Student: The surface this antibody Fv covers is made of two loops and the neighboring helices of a helix-turn-helix transcriptional regulator from Bacillales, possibly just one domain of it. Numbering runs sequentially along each chain, without an antibody scheme.

The target sequence is: MKIRLKDQGYFEELLIRKGHSKRSFAEAANIGQVTALQIANGDRNPSPRIAKRITEALEVEFDEIFVIEKPACSKA

The starting heavy and light chains are: VH: EVQLVESGGGLVQPGGSLRLSCAASGFTIKSFVIDWVRQAPGKGLEWVADVFYYTNLEIYNQRFKGRFTLSVDRSKNTLYLQMNSLRAEDTAVYYCARLDPGLQTLAYWGQGTLVTVSS VL: DIQMTQSPSSLSASVGDRVTITCKASQDINDHLAWYQQKPGKAPKLLIYSASNLQTGVPSRFSGSGSGTDFTLTISSLQPEDFATYYCQQNYDLPLTFGQGTKVEIK

Co-folded model of the target and the binder:
């Protein structure tokens, strides 16, 4: 299963409303700045542990910013 | 230089309490995830709790629910682990360790403090 | 909880040997795995992060591989200072969990 950002534009607006730069968001989630940018851009799937730190940093519920995607199973 | 120093270990009777300290230097303890990890004599490593006081997030291993609590004294740059209702199986060396945000691993460890729970 | 299973639990090898230690996760943890070295009376020391990345200051004879559920730590040419116990650890989800450890003894 993968955790994916629901809506990149909404996430960027949320950071602004919470008073976060990309740098301050990374600090608040205790993740590397490159990782923070990749997650915000939709280029990286956070682990459950990292996702929890992100939701706590932004004071939101998981479902406000993330979805859980099941892996595409090979049927062959 | 990043350093973590644990203290407060010792001999305690079953049912007793101890407060362990993790004194940090070279960084602000509030700004990083700090984990407590323990190791029973001759045994492997067991995660105890995870704290990130930047967001006031405290997460405990469910095995210790209600017996162990975390706190911080920001003026002393020190994290505390309060352990209550101690049992013989809590005998271990207790480490505090700092997560490296870029690596997402425990890159910095203290030398540990021994807790012995015995009659 | 994610269970981490190491094998072997112990091994004996000669200086210069290639040593391989395996770690199996009970579920897919992607690359969220670390390897630690621990010598008697000392705290664990980080060797490998993110399954395959060598920590600063760790000799290049150490390497890690794998993803998903199956992971390997390799010491390409065992040295006397490598006598220690090695632990894998997943950092994918809480609770953080460690393998049971592998004790490496020099013959």

What meets what?

Tutor: The heavy chain covers target Ala28 to Gly32 and the helix carrying Arg53, Glu56 and Ala57. The light chain lies against target Ser47 and Pro48, and both chains meet Arg49. All structures and outcomes here are predicted, and none is measured. Each step mutates the incumbent, the best design so far.

Student: Start with heavy V33T. The valine, in CDR-H1, rests against target Asn30 and Arg53.

Tutor: The calculation has no real preference, so valine stays. Threonine hydrogen-bonds to both residues, but heavy Gln104 loses its bond to Arg53, which may cancel the gain.

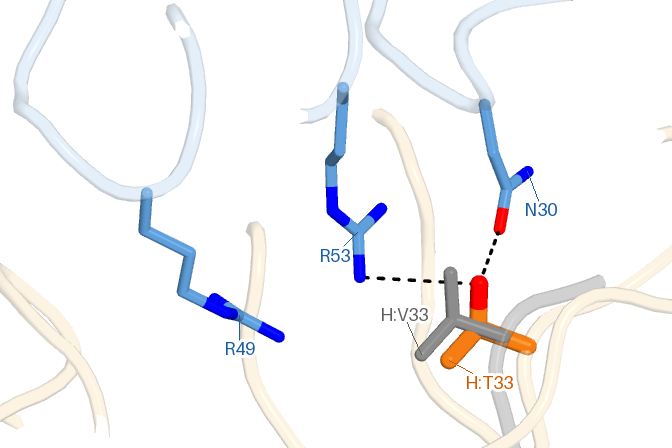
Heavy V33T near target Asn30, Arg49 and Arg53, with the old side chain gray, the new one orange and the target's residues blue. In every panel, a dashed line is a polar contact in that particular model; some don't hold up in repeat predictions, and the text doesn't count them.

Student: What about light L94V/L96F? Both CDR-L3 leucines lie against target Arg49.

Tutor: That is expected to be a weaker binder, with no reliable placement on the target. Shortening one side chain and enlarging the other may spoil the fit around the arginine, though either could be responsible.

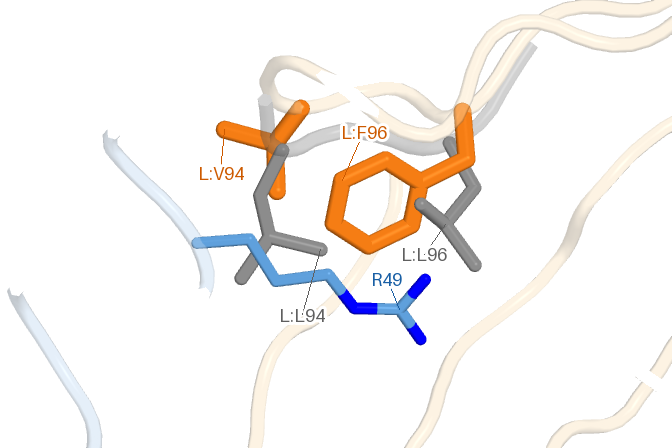
Light L94V/L96F beside target Arg49.

Student: In light Y92R, the CDR-L3 tyrosine being replaced covers target Ser47 and Pro48, and its backbone bonds to that of Arg49.

Tutor: The calculation strongly disfavors it and finds no convincing arrangement. An aromatic ring suits a proline surface, whereas arginine probably packs less well and brings positive charge near target Arg49.

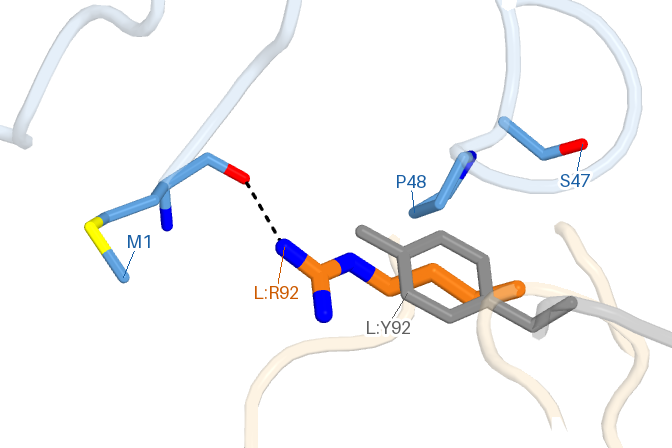
Light Y92R with target Met1, Ser47 and Pro48.

Student: And heavy D50Y? This CDR-H2 aspartate forms a salt bridge with target Arg49.

Tutor: A much weaker binder is expected, and the complex is too uncertain to read. Tyrosine likely both removes a charge partner and crowds the arginine.

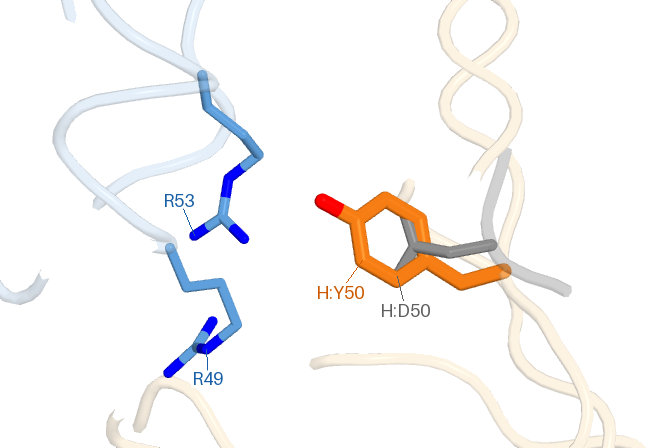
Heavy D50Y near target Arg49 and Arg53.

Student: Heavy T55M changes a CDR-H2 threonine that touches target Ala57.

Tutor: It is heavily disfavored by the calculation. With no trustworthy structure, I can only suggest that a long, flexible side chain fits poorly against this helix.

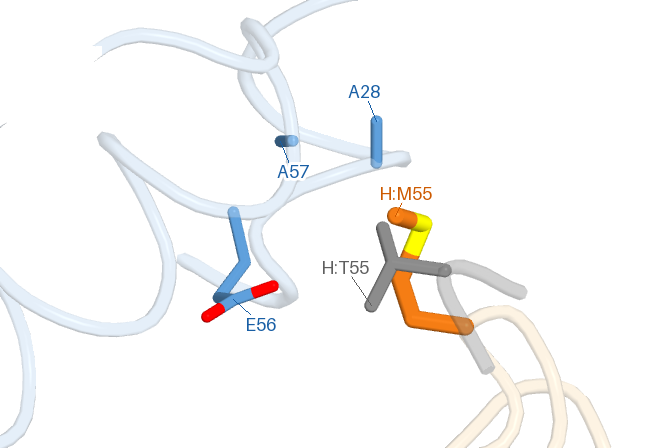
Heavy T55M with target Ala28, Glu56 and Ala57.

Student: Take heavy P101W with light H32Q. The CDR-H3 proline sits on target Asn30 and Ile31 and shares a backbone hydrogen bond with Gly32. The CDR-L1 histidine touches target Ser47.

Tutor: The pair is expected to be a far weaker binder, without a dependable binding position. Tryptophan might clash or reshape the loop, but its effect cannot be separated from the glutamine's.

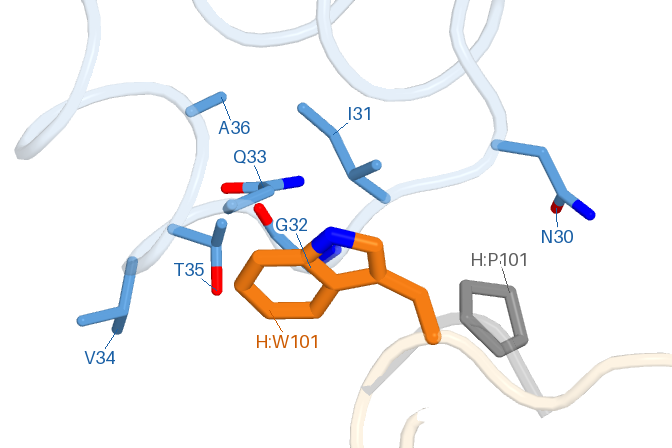
Heavy P101W, laid onto the earlier design's pose, against target Asn30 through Ala36.

Student: What does light H32Y do, replacing that same histidine on target Ser47?

Tutor: It is expected to be a stronger binder and becomes the incumbent. Tyrosine packs against target Ser47 and Ile50 and hydrogen-bonds to the backbone of Asn45 and Ser47. Its longer, hydroxyl-tipped ring probably reaches surface that histidine cannot.

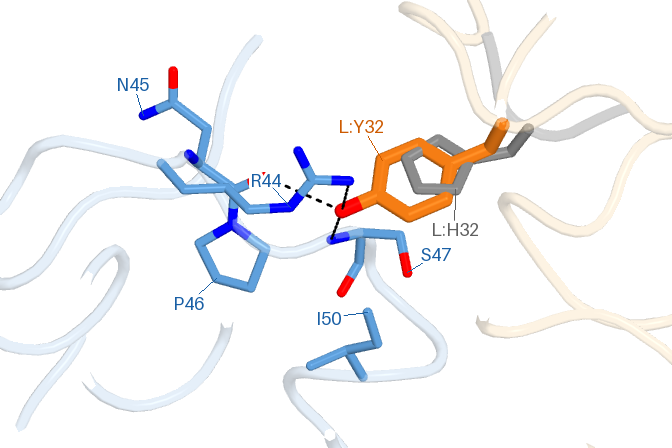
Light H32Y with target Arg44, Asn45, Pro46, Ser47 and Ile50.

Student: Now heavy T55I. In this incumbent, the threonine contacts target Glu56 and Ala57.

Tutor: The calculation favors it, and it is carried forward. Isoleucine rests on Ala57, so the gain does not come from reaching more residues. Unlike methionine, it keeps threonine's branching near the backbone, and its nonpolar surface plausibly suits the alanine's methyl group.

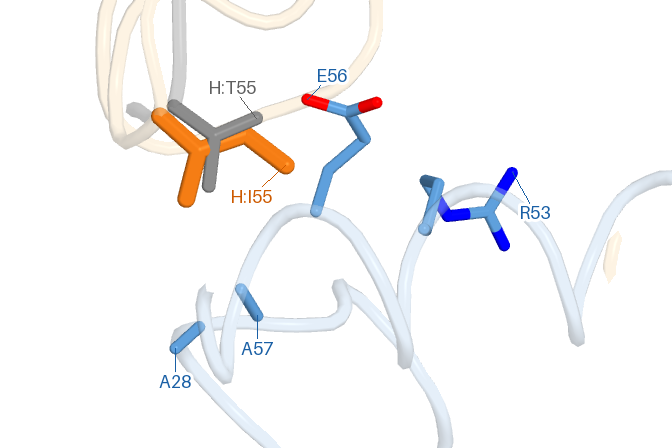
Heavy T55I among target Ala28, Arg53, Glu56 and Ala57.

Student: How about heavy F32Y/G102A? The CDR-H1 phenylalanine only grazes target Asn30, and the CDR-H3 glycine only grazes Gly32.

Tutor: Together they are expected to make a stronger binder, and both join the incumbent. Their own contacts stay marginal, but heavy Ser31 gains a backbone hydrogen bond to target Asn30. The loops may settle better, though neither mutation can take the credit alone.

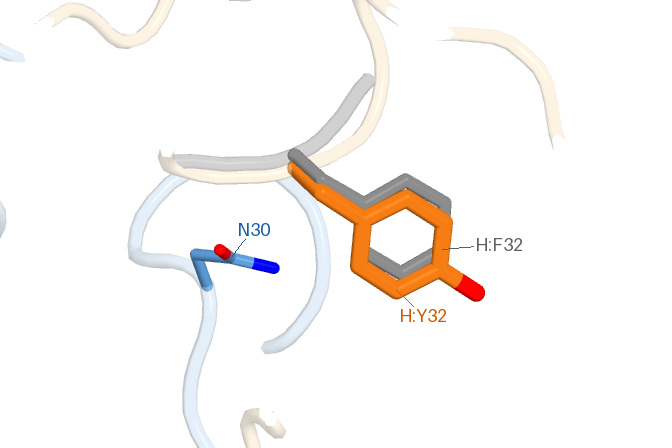
Heavy F32Y near target Asn30.

Student: Consider heavy F52N/Q104Y. Phe52, in CDR-H2, covers target Ala28, Ala29 and Asn30. Gln104, in CDR-H3, touches target Ile50 and hydrogen-bonds to Arg53 and the Asn30 backbone.

Tutor: This is strongly disfavored by the calculation. The asparagine hardly reaches the target. The tyrosine lies against target Ile31, Arg49 and Ile50 but makes neither of glutamine's bonds, and heavy Val33 loses a backbone bond to Asn30. Lost ring packing and lost hydrogen bonds could both contribute.

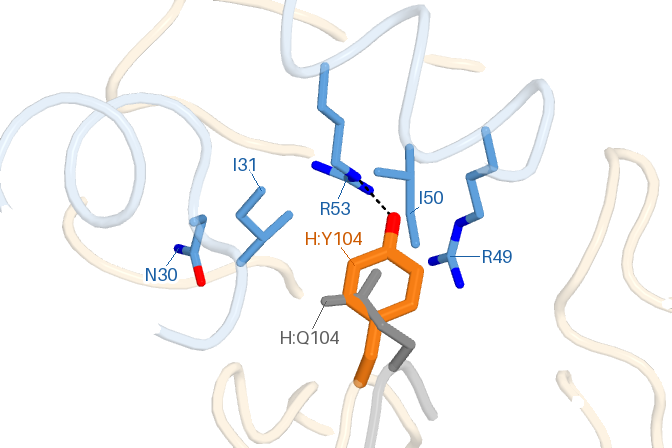
Heavy Q104Y with target Asn30, Ile31, Arg49, Ile50 and Arg53.

Student: Next is heavy S31N/L103A. The serine has that backbone bond to target Asn30, while the CDR-H3 leucine has no lasting contact.

Tutor: It is expected to bind about as well, so the incumbent stands. Asparagine keeps the bond and alanine stays clear of the target, suggesting that neither side chain does much here.

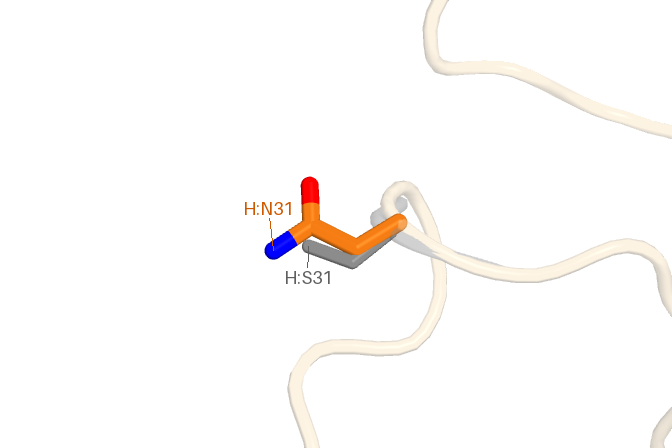
Heavy S31N, with no target residue close enough to be drawn.

Student: Suppose heavy S31N, at the serine bonded to target Asn30, comes with light N30D. That CDR-L1 asparagine has no consistent partner on the target.

Tutor: The calculation rates it level with the incumbent, and neither mutation is kept. The aspartate packs against target Lys2 and forms a salt bridge, while heavy Asn31 now just brushes target Asn30. A gain and a loss might offset each other, or both may be minor.

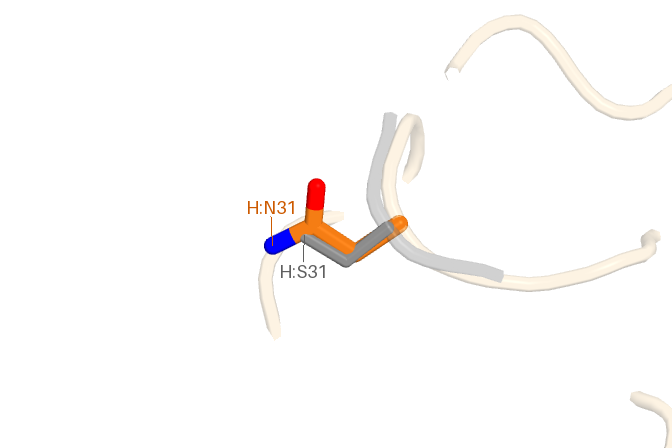
Heavy S31N in this pairing, with no target residue within drawing range.

Student: Heavy S31Y/F52S alters the same serine, plus the ring over target Ala28 to Asn30.

Tutor: Here a much weaker binder is expected. Tyr31 keeps the backbone bond, but Ser52 has no sustained contact. Heavy Val33 loses its bond to target Asn30, and heavy Ile55 trades Glu56 for Arg53. Both variants that shrink Phe52 fare very poorly, which points to the ring, although neither isolates it.

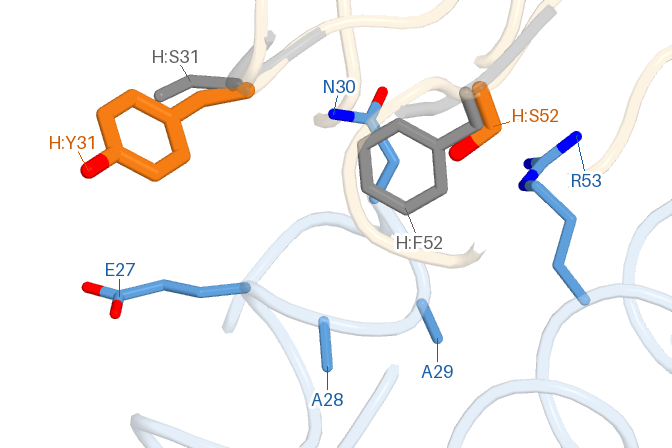
Heavy S31Y/F52S with target Glu27, Ala28, Ala29, Asn30 and Arg53.

Student: And light N30D by itself, at that asparagine with no regular contact?

Tutor: It is neither favored nor disfavored, so asparagine remains. The salt bridge to target Lys2 appears again. A charge pair at the rim, probably exposed to water, may barely repay the cost of shedding that water.

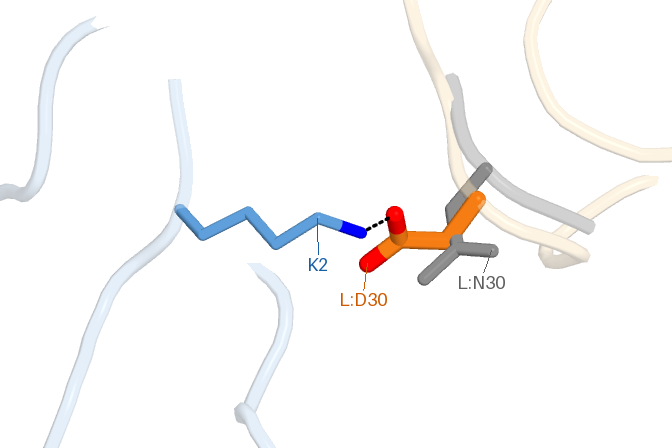
Light N30D beside target Lys2.

Student: What of heavy A102F with light D93T? The alanine skims target Gly32, and the CDR-L3 aspartate leans on Pro48.

Tutor: The calculation disfavors the combination. Phenylalanine still only skims Gly32, and threonine still meets Pro48. Heavy Phe52 gains contact with target Arg53, while heavy Ser31 loses its bond to Asn30. These small shifts do not clearly explain the result.

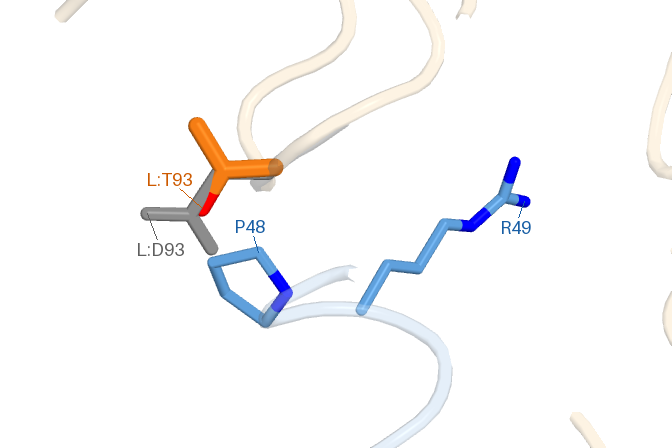
Light D93T with target Pro48 and Arg49.

Student: Heavy I55D replaces the isoleucine, which by now nestles against target Ala28, Glu56 and Ala57.

Tutor: That design is expected to be a far weaker binder. Aspartate makes only glancing contacts with those three and Arg53, and heavy Ser31's bond disappears. A negative charge is likely unwelcome between two alanines and next to a glutamate.

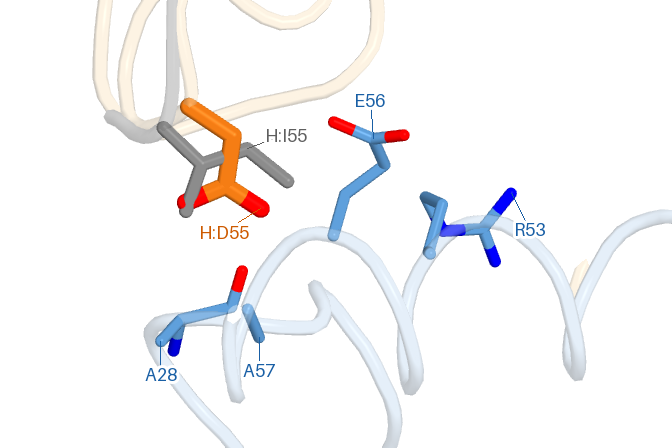
Heavy I55D among target Ala28, Arg53, Glu56 and Ala57.

Student: What happens with heavy L99Q? This CDR-H3 leucine makes only faint contact with target Asn30, Arg49 and Arg53.

Tutor: It is disfavored by the calculation. Glutamine hydrogen-bonds to Arg49, and heavy Ile59 gains contact with target Lys52. However, heavy Asp35 loses its salt bridge to Arg49, and heavy Ser31 and Val33 lose their backbone bonds to Asn30. The new amide seems to disturb a better network.

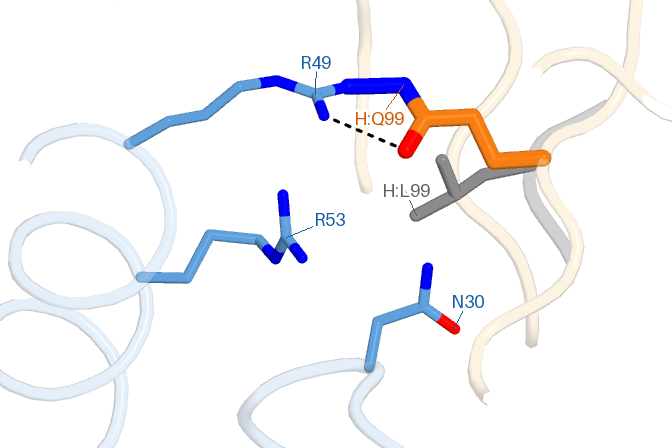
Heavy L99Q with target Asn30, Arg49 and Arg53.

Student: Which design comes out best overall?

Tutor: The one carrying heavy F32Y/T55I/G102A and light H32Y. It is expected to be a much stronger binder than the starting design, though its predicted interface is only moderately confident.

Its sequences are: VH: EVQLVESGGGLVQPGGSLRLSCAASGFTIKSYVIDWVRQAPGKGLEWVADVFYYINLEIYNQRFKGRFTLSVDRSKNTLYLQMNSLRAEDTAVYYCARLDPALQTLAYWGQGTLVTVSS VL: DIQMTQSPSSLSASVGDRVTITCKASQDINDYLAWYQQKPGKAPKLLIYSASNLQTGVPSRFSGSGSGTDFTLTISSLQPEDFATYYCQQNYDLPLTFGQGTKVEIK

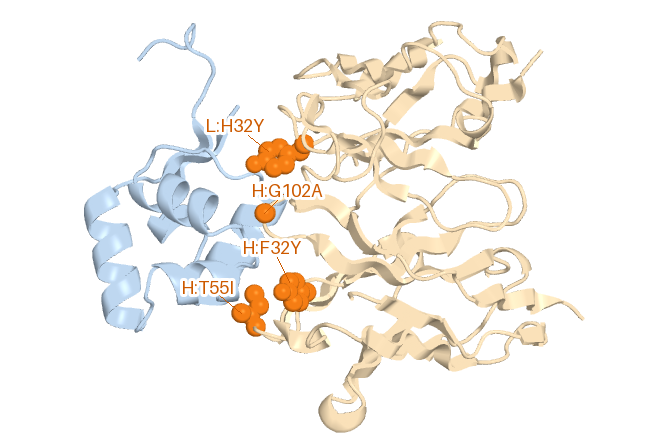
The whole final complex, with the target pale blue, the binder pale orange and the side chains that differ from the start as orange spheres.

Student: So what does this target want from a binder?

Tutor: The predictions favor surrounding target Arg49 with acids at heavy 35 and 50 and leucines at light 94 and 96, with heavy Leu99 left nonpolar. They favor tyrosines at light 32 and 92 over target Ser47, Pro48 and Ile50. Heavy 55 does best with a branched, nonpolar side chain against target Ala57.

Around target Ala28 to Gly32, they favor heavy Phe52 as an aromatic cover, Pro101 for close backbone contact and Gln104 for hydrogen bonds to Asn30 and Arg53, although those three were changed only in pairs. Heavy Tyr32 and Ala102 are favored together.

They argue against tyrosine at heavy 50, arginine at light 92, and methionine or aspartate at heavy 55. An added salt bridge at the rim brings no clear predicted gain, and neither do new hydrogen bonds that displace existing ones.